The target was a DUF3349 domain-containing protein from Chloroflexota.

Target sequence: MMPSKENMSEYFQRLLKVLQCAFTVPLWKEEYLPLIYYLYEETDLTEREVAFIVGQLISSNYMDVIHDVSEARTDFEPDENDMEELITRLEGCGFGAWAKDSIGYK

Starting nanobody, numbered sequentially along the chain: QVQLVESGGRLVQTGGSLRLSCAASGDTSNQISDGWFRQAPGKEREFVAAIKPSKGKTYYADSVAGRFTISRDNAKNTVALQMNSLKPEDTAIYYCAARVRVGAGSYEDYWGQGTQVTVSS

Every structure here, and every effect on binding, came from computation rather than experiment.

The first variant changed the binder's K to R at position 52, G to L at 105 and Y to W at 107. Its predicted affinity was seemingly far below that of the starting design, our template. In CDR2, K52 had formed salt bridges with the target's E30 and D82, while Y107 in CDR3 had hydrogen-bonded to E85 and lain against R89. Tryptophan lacks tyrosine's hydroxyl, which may have mattered, but the model could not place this variant reliably.

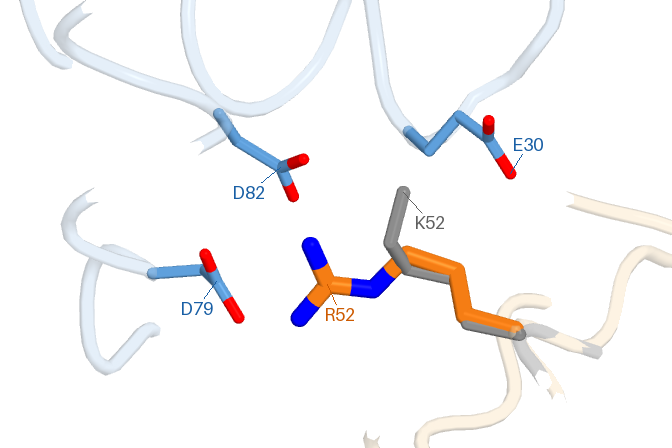
K to R at position 52, overlaid on the template's pose near target E30, D79 and D82, with the old side chain gray, the new one orange and target residues blue. Each close-up shows one of several predicted models, with close polar atoms joined by dashes; the discussion ignores those that don't recur across predictions.

When we put in R to K at position 99 and G to Y at 105, predicted affinity fell sharply. R99, in CDR3, had rested on the target's W28 and paired with E31. Lysine keeps the charge but lacks the flat guanidinium group that suits an aromatic neighbor. With no dependable pose, neither change could be singled out.

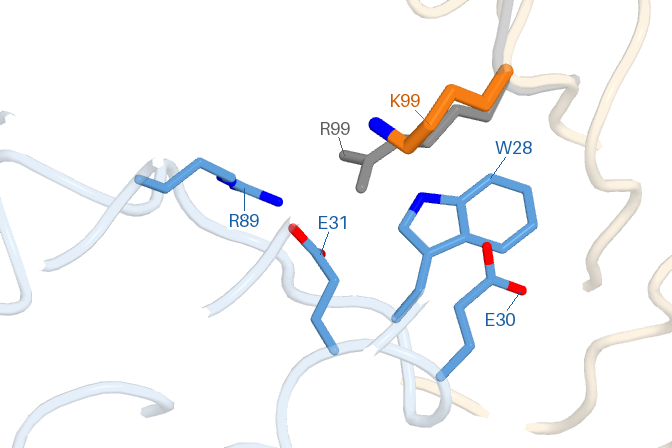
R to K at position 99, overlaid on the template's pose beside target W28, E30, E31 and R89.

Against the template, G to I at position 35, G to S at 105 and Y to G at 107 likely lost heavily on binding. No clear pose emerged. Glycine at 107 removed the side chain that had met the target's E85 and R89, and isoleucine added bulk where the binder's G35 had only grazed W28.

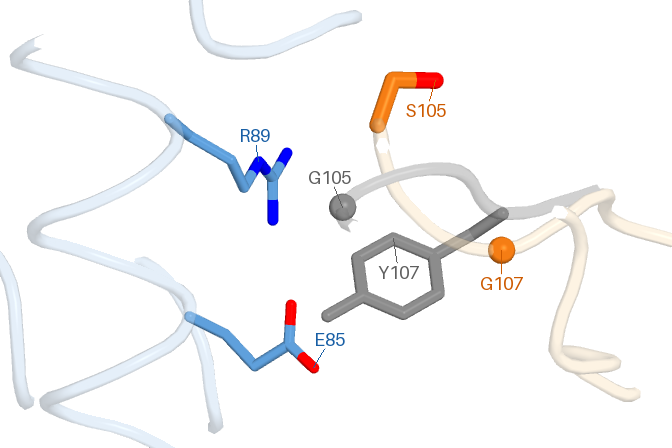
G to S at position 105 and Y to G at 107, overlaid on the template's pose near target E85 and R89.

The variant with Y to P at position 59 and A to S at 98 seemed, in the model, to have much lower affinity. Its placement was uncertain. The binder's Y59 had covered the target's K29, E30 and L33, whereas A98 had hardly reached W28. Proline offers no comparable surface and could also have distorted the strand.

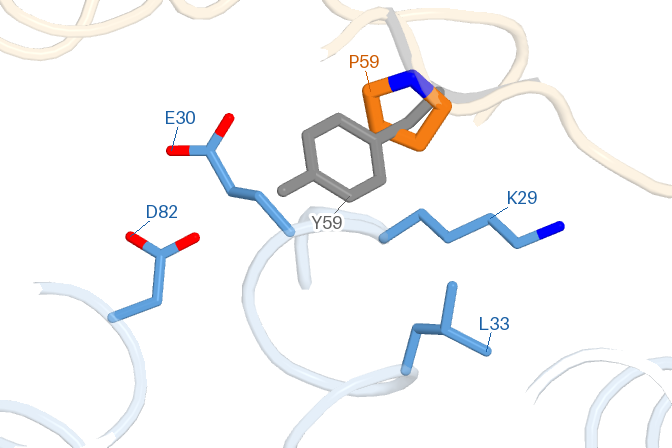
Y to P at position 59, overlaid on the template's pose among target K29, E30, L33 and D82.

With S to N at position 33, Y to H at 59 and A to P at 97, predicted affinity dropped steeply. The binder's S33 and A97 had both sat against the target's W28, and S33 had hydrogen-bonded to E30. Crowding there, or the smaller ring at 59, might explain the loss, though no trustworthy structure showed it.

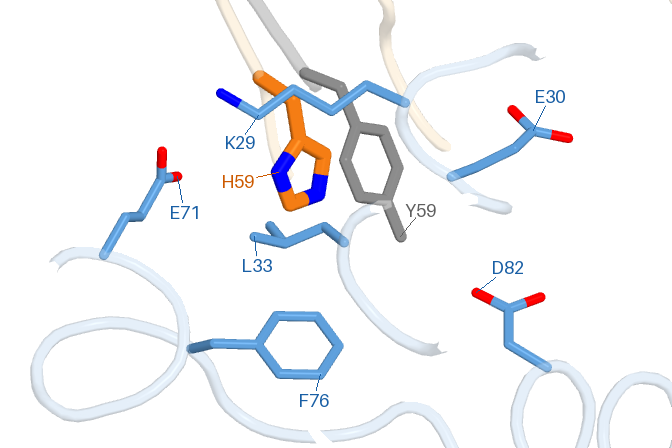
Y to H at position 59, overlaid on the template's pose with target K29, E30, L33, E71, F76 and D82.

The pairing of K to H at position 52 and Y to K at 107 likely lost to the template on binding. Histidine is shorter than lysine and mostly neutral, a poorer partner for the target's E30 and D82. Lysine at 107 might suit the target's E85 but repel R89. The pose was too uncertain to check either idea.

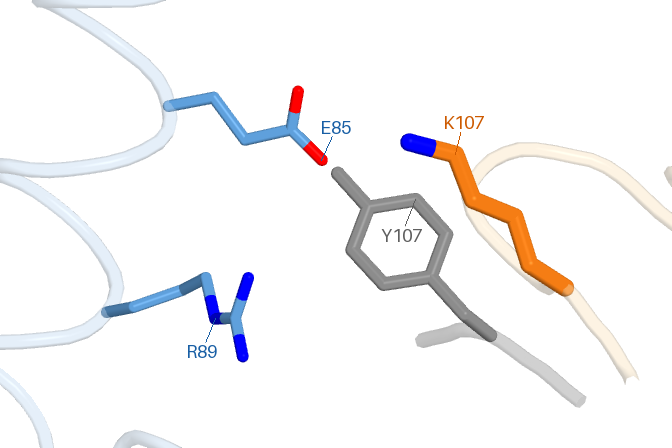
Y to K at position 107, with target E85 and R89.

For K to N at position 55 with R to K at 99, predicted affinity appeared far lower than the template's. The binder's K55 had only skimmed the target's D79. Although no pose was reliable, a second loss involving lysine at 99 suggested that charge alone was not enough beside the target's W28 and E31.

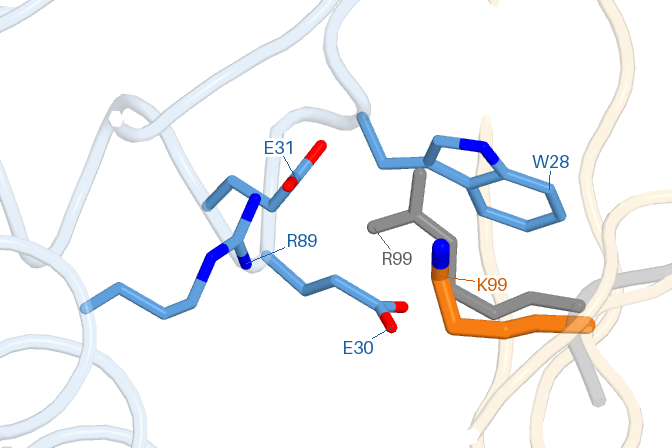
R to K at position 99, overlaid on the template's pose near target W28, E30, E31 and R89.

When we combined K to R at position 52 with G to Y at 105, predicted affinity rose. R52 kept both salt bridges to the target's E30 and D82. Where glycine had scarcely reached the target, Y105 laid a ring against its helical residues E85 and T88, and the binder's D109 gained packing against W28. The added surface plausibly helped, though neither change was tested alone. Both had appeared in losing variants, which pointed suspicion at their earlier companions. This became the template.

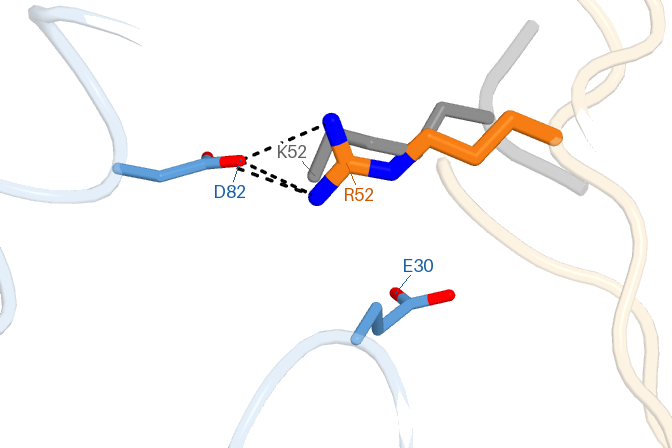
K to R at position 52, with target E30 and D82.

Against this new template, R to Q at position 99, Y to I at 105 and Y to H at 107 likely lost by a wide margin on binding. The model found no convincing placement. Neutral glutamine could not keep the salt bridge to the target's E31, and both tyrosines meeting E85 had been replaced.

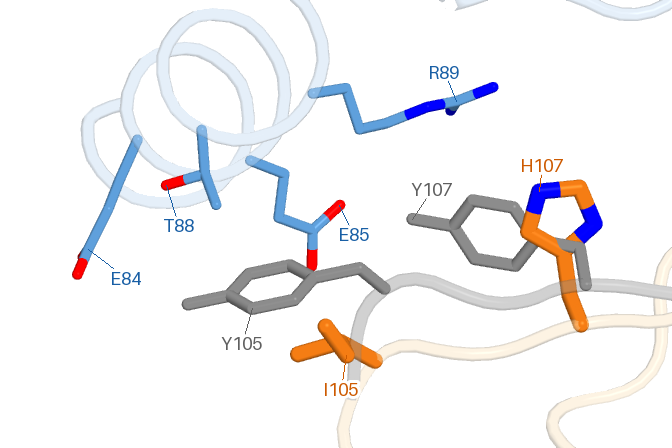
Y to I at position 105 and Y to H at 107, overlaid on the template's pose by target E84, E85, T88 and R89.

The variant carrying R to F at position 52, A to V at 97 and Y to K at 107 seemingly had far lower affinity in the prediction. Its pose was unresolved. Phenylalanine offered no charge to the target's E30 and D82, valine may have crowded W28, and the tyrosine bonded to E85 was gone.

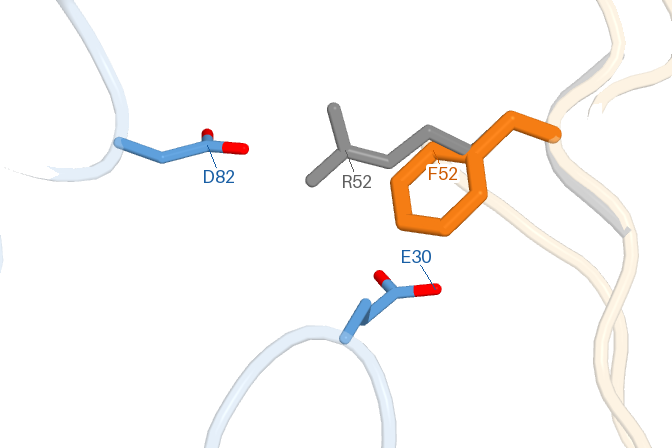
R to F at position 52, overlaid on the template's pose beside target E30 and D82.

When we introduced D to L at position 34 and R to K at 99, predicted affinity fell. L34, in CDR1, only brushed the target's W28, as aspartate had. K99 still lay against W28 and paired with E31, but it also came near the target's positive R89. That repulsion may have contributed, although R99 had been close to R89 in the starting design too.

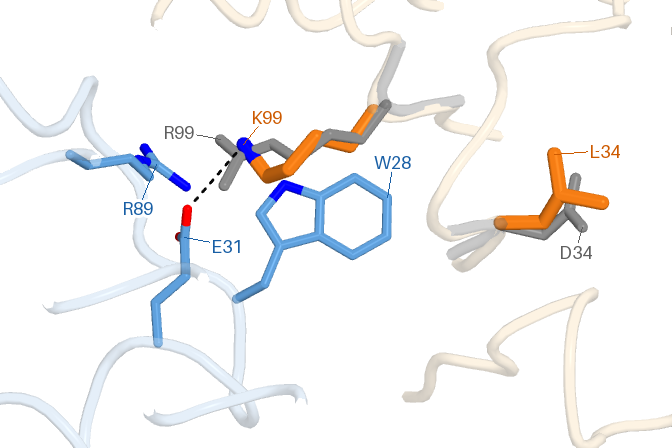
R to K at position 99 and D to L at 34, with the template overlaid on the new pose near target W28, E31 and R89.

Compared with the template, S to K at position 33 and Y to L at 105 likely lost a great deal of binding. No firm pose resulted. Lysine could in principle pair with the target's E30, but may have been too long for serine's place beside W28. Leucine gave up the ring that had covered the target's E85 and T88.

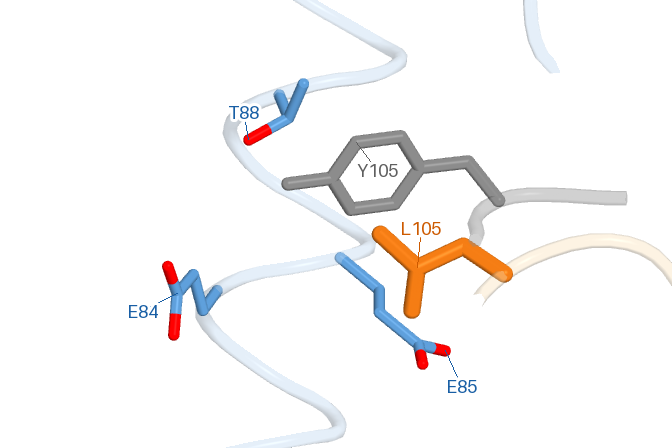
Y to L at position 105, overlaid on the template's pose near target E84, E85 and T88.

With R to Q at position 52 and Y to P at 107, modelled affinity looked far lower than the template's. Glutamine can hydrogen-bond but cannot balance the charges of the target's E30 and D82, and proline has no donor for E85. Either could have been costly, and the binder's placement remained doubtful.

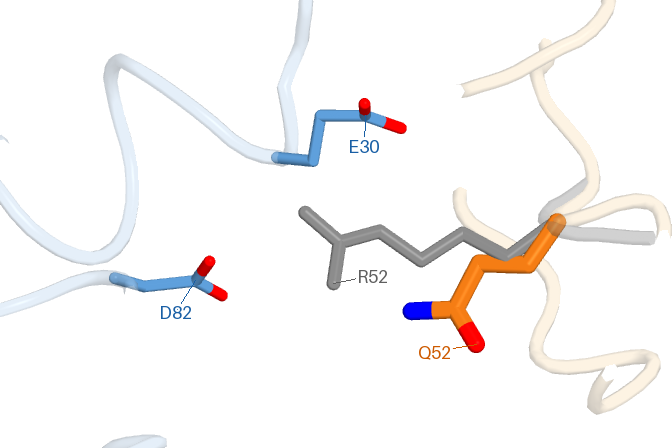
R to Q at position 52, overlaid on the template's pose with target E30 and D82.

When we made R to L at position 52, Y to F at 59 and R to K at 101, predicted affinity plunged. The binder's R101 had been only marginally in contact with the target's E85 in this template. Losing the salt bridges to the target's E30 and D82 seemed the more obvious cost, but there was no credible pose to confirm it.

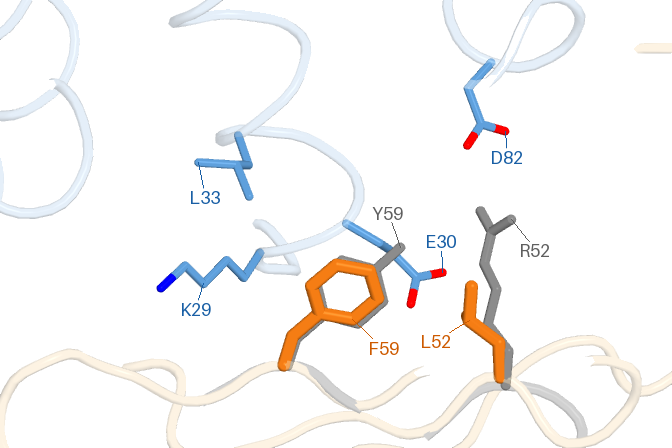
R to L at position 52 and Y to F at 59, overlaid on the template's pose among target K29, E30, L33 and D82.

Against the template, G to V at position 35 with Y to F at 59 likely lost badly on binding. Phenylalanine retained the ring that had rested on the target's K29 and E30, dropping only the hydroxyl, while valine added a branched side chain near W28. The pose was unreliable, and the old contacts did not settle the cause.

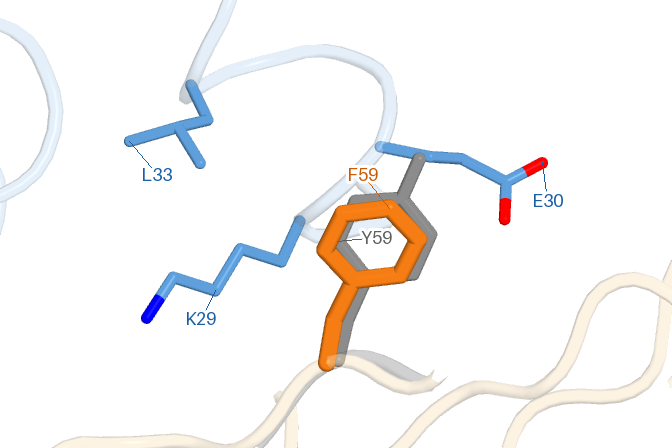
Y to F at position 59, overlaid on the template's pose by target K29, E30 and L33.

The variant with R to N at position 99 and Y to Q at 105 apparently had much lower predicted affinity. It could not be placed with any assurance. Short, neutral asparagine was unlikely to span the target's W28 and E31, and glutamine offered less surface than tyrosine to E85 and T88.

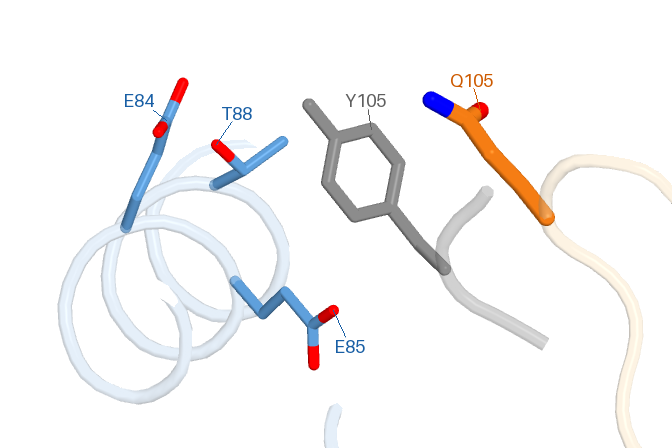
Y to Q at position 105, overlaid on the template's pose beside target E84, E85 and T88.

When we tried G to S at position 35 and R to G at 101, predicted affinity fell a long way. Neither original residue had more than grazed the target, at W28 and E85 respectively, so contacts explained little. The binder's own shape may have suffered, but the model gave no usable pose.

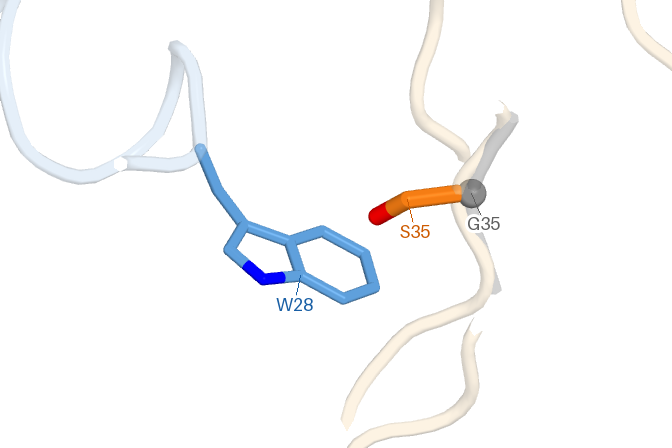
G to S at position 35, overlaid on the template's pose next to target W28.

Against the template, T to I at position 28, K to N at 55 and D to N at 109 likely won on binding. The binder's positions 28 and 55 made no lasting target contact before or after. N109, in CDR3, kept the hydrogen bond to the target's W28 but lost the packing. Meanwhile R99 added a salt bridge to the target's E30 and packing against E31, despite nearing R89. Removing the negative charge at 109 may have freed R99 for that acidic pair, though no change was isolated. All three were carried forward.

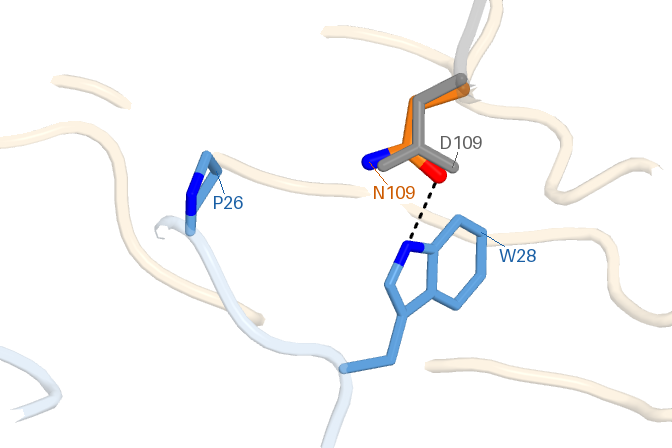
D to N at position 109, with target P26 and W28.

The variant with I to V at position 32 and D to L at 34 seemingly had higher predicted affinity than the template. In CDR1, V32 lost isoleucine's faint contact with the target's E30, and L34 still only skimmed W28, so contacts did not explain the gain. L34 had earlier lost in company with K99, which further suggested that lysine was the liability. Both changes were kept.

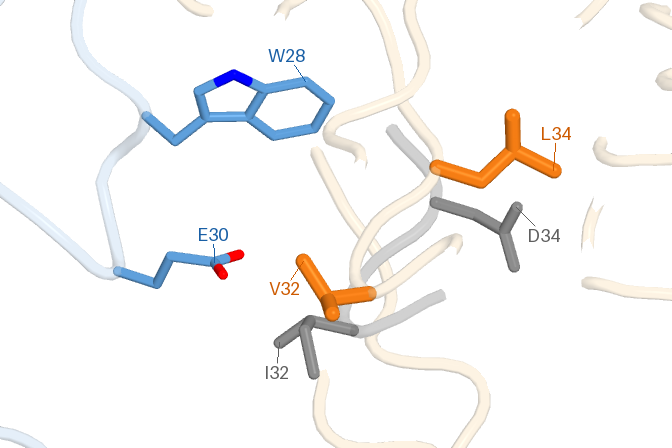
D to L at position 34 and I to V at 32, with target W28 and E30.

That last variant was the best overall, predicted to bind far better than the starting design, with moderate confidence in its interface.

Final sequence: QVQLVESGGRLVQTGGSLRLSCAASGDISNQVSLGWFRQAPGKEREFVAAIRPSNGKTYYADSVAGRFTISRDNAKNTVALQMNSLKPEDTAIYYCAARVRVGAYSYENYWGQGTQVTVSS

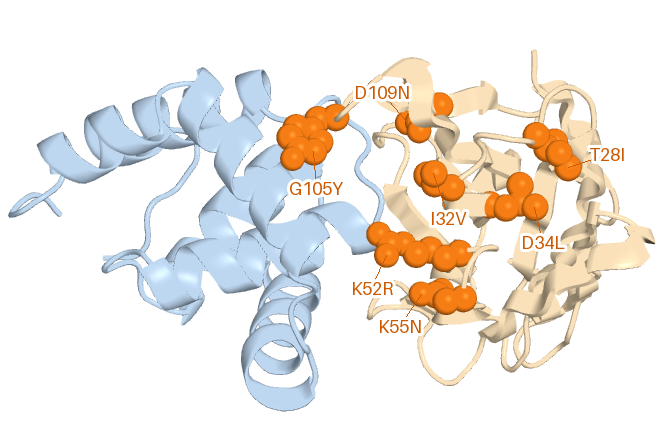
The final complex, with the target pale blue, the binder pale orange and side chains differing from the start as orange spheres.

So what did this target want? The predictions favored enclosing its loop residue W28 with the binder's small S33, A50 and A97, the aromatic F37 and F47, and a hydrogen bond from N109. The binder's F37 and W111 also covered the target's P26, although framework positions were never varied.

The target's acidic E30, E31 and D82 favored positive partners: arginine or lysine at binder position 52, and arginine at 99. Tyrosines suited the helical surfaces, with binder Y59 on the target's K29 and E30, Y105 on E85 and T88, and Y107 hydrogen-bonded to E85.

The predictions disfavored neutral residues at binder position 52, anything tried in place of R99 or these tyrosines, and larger side chains at 33, 35 or 97. Since changes always came in groups, those warnings applied to combinations and remained inferences for any single position.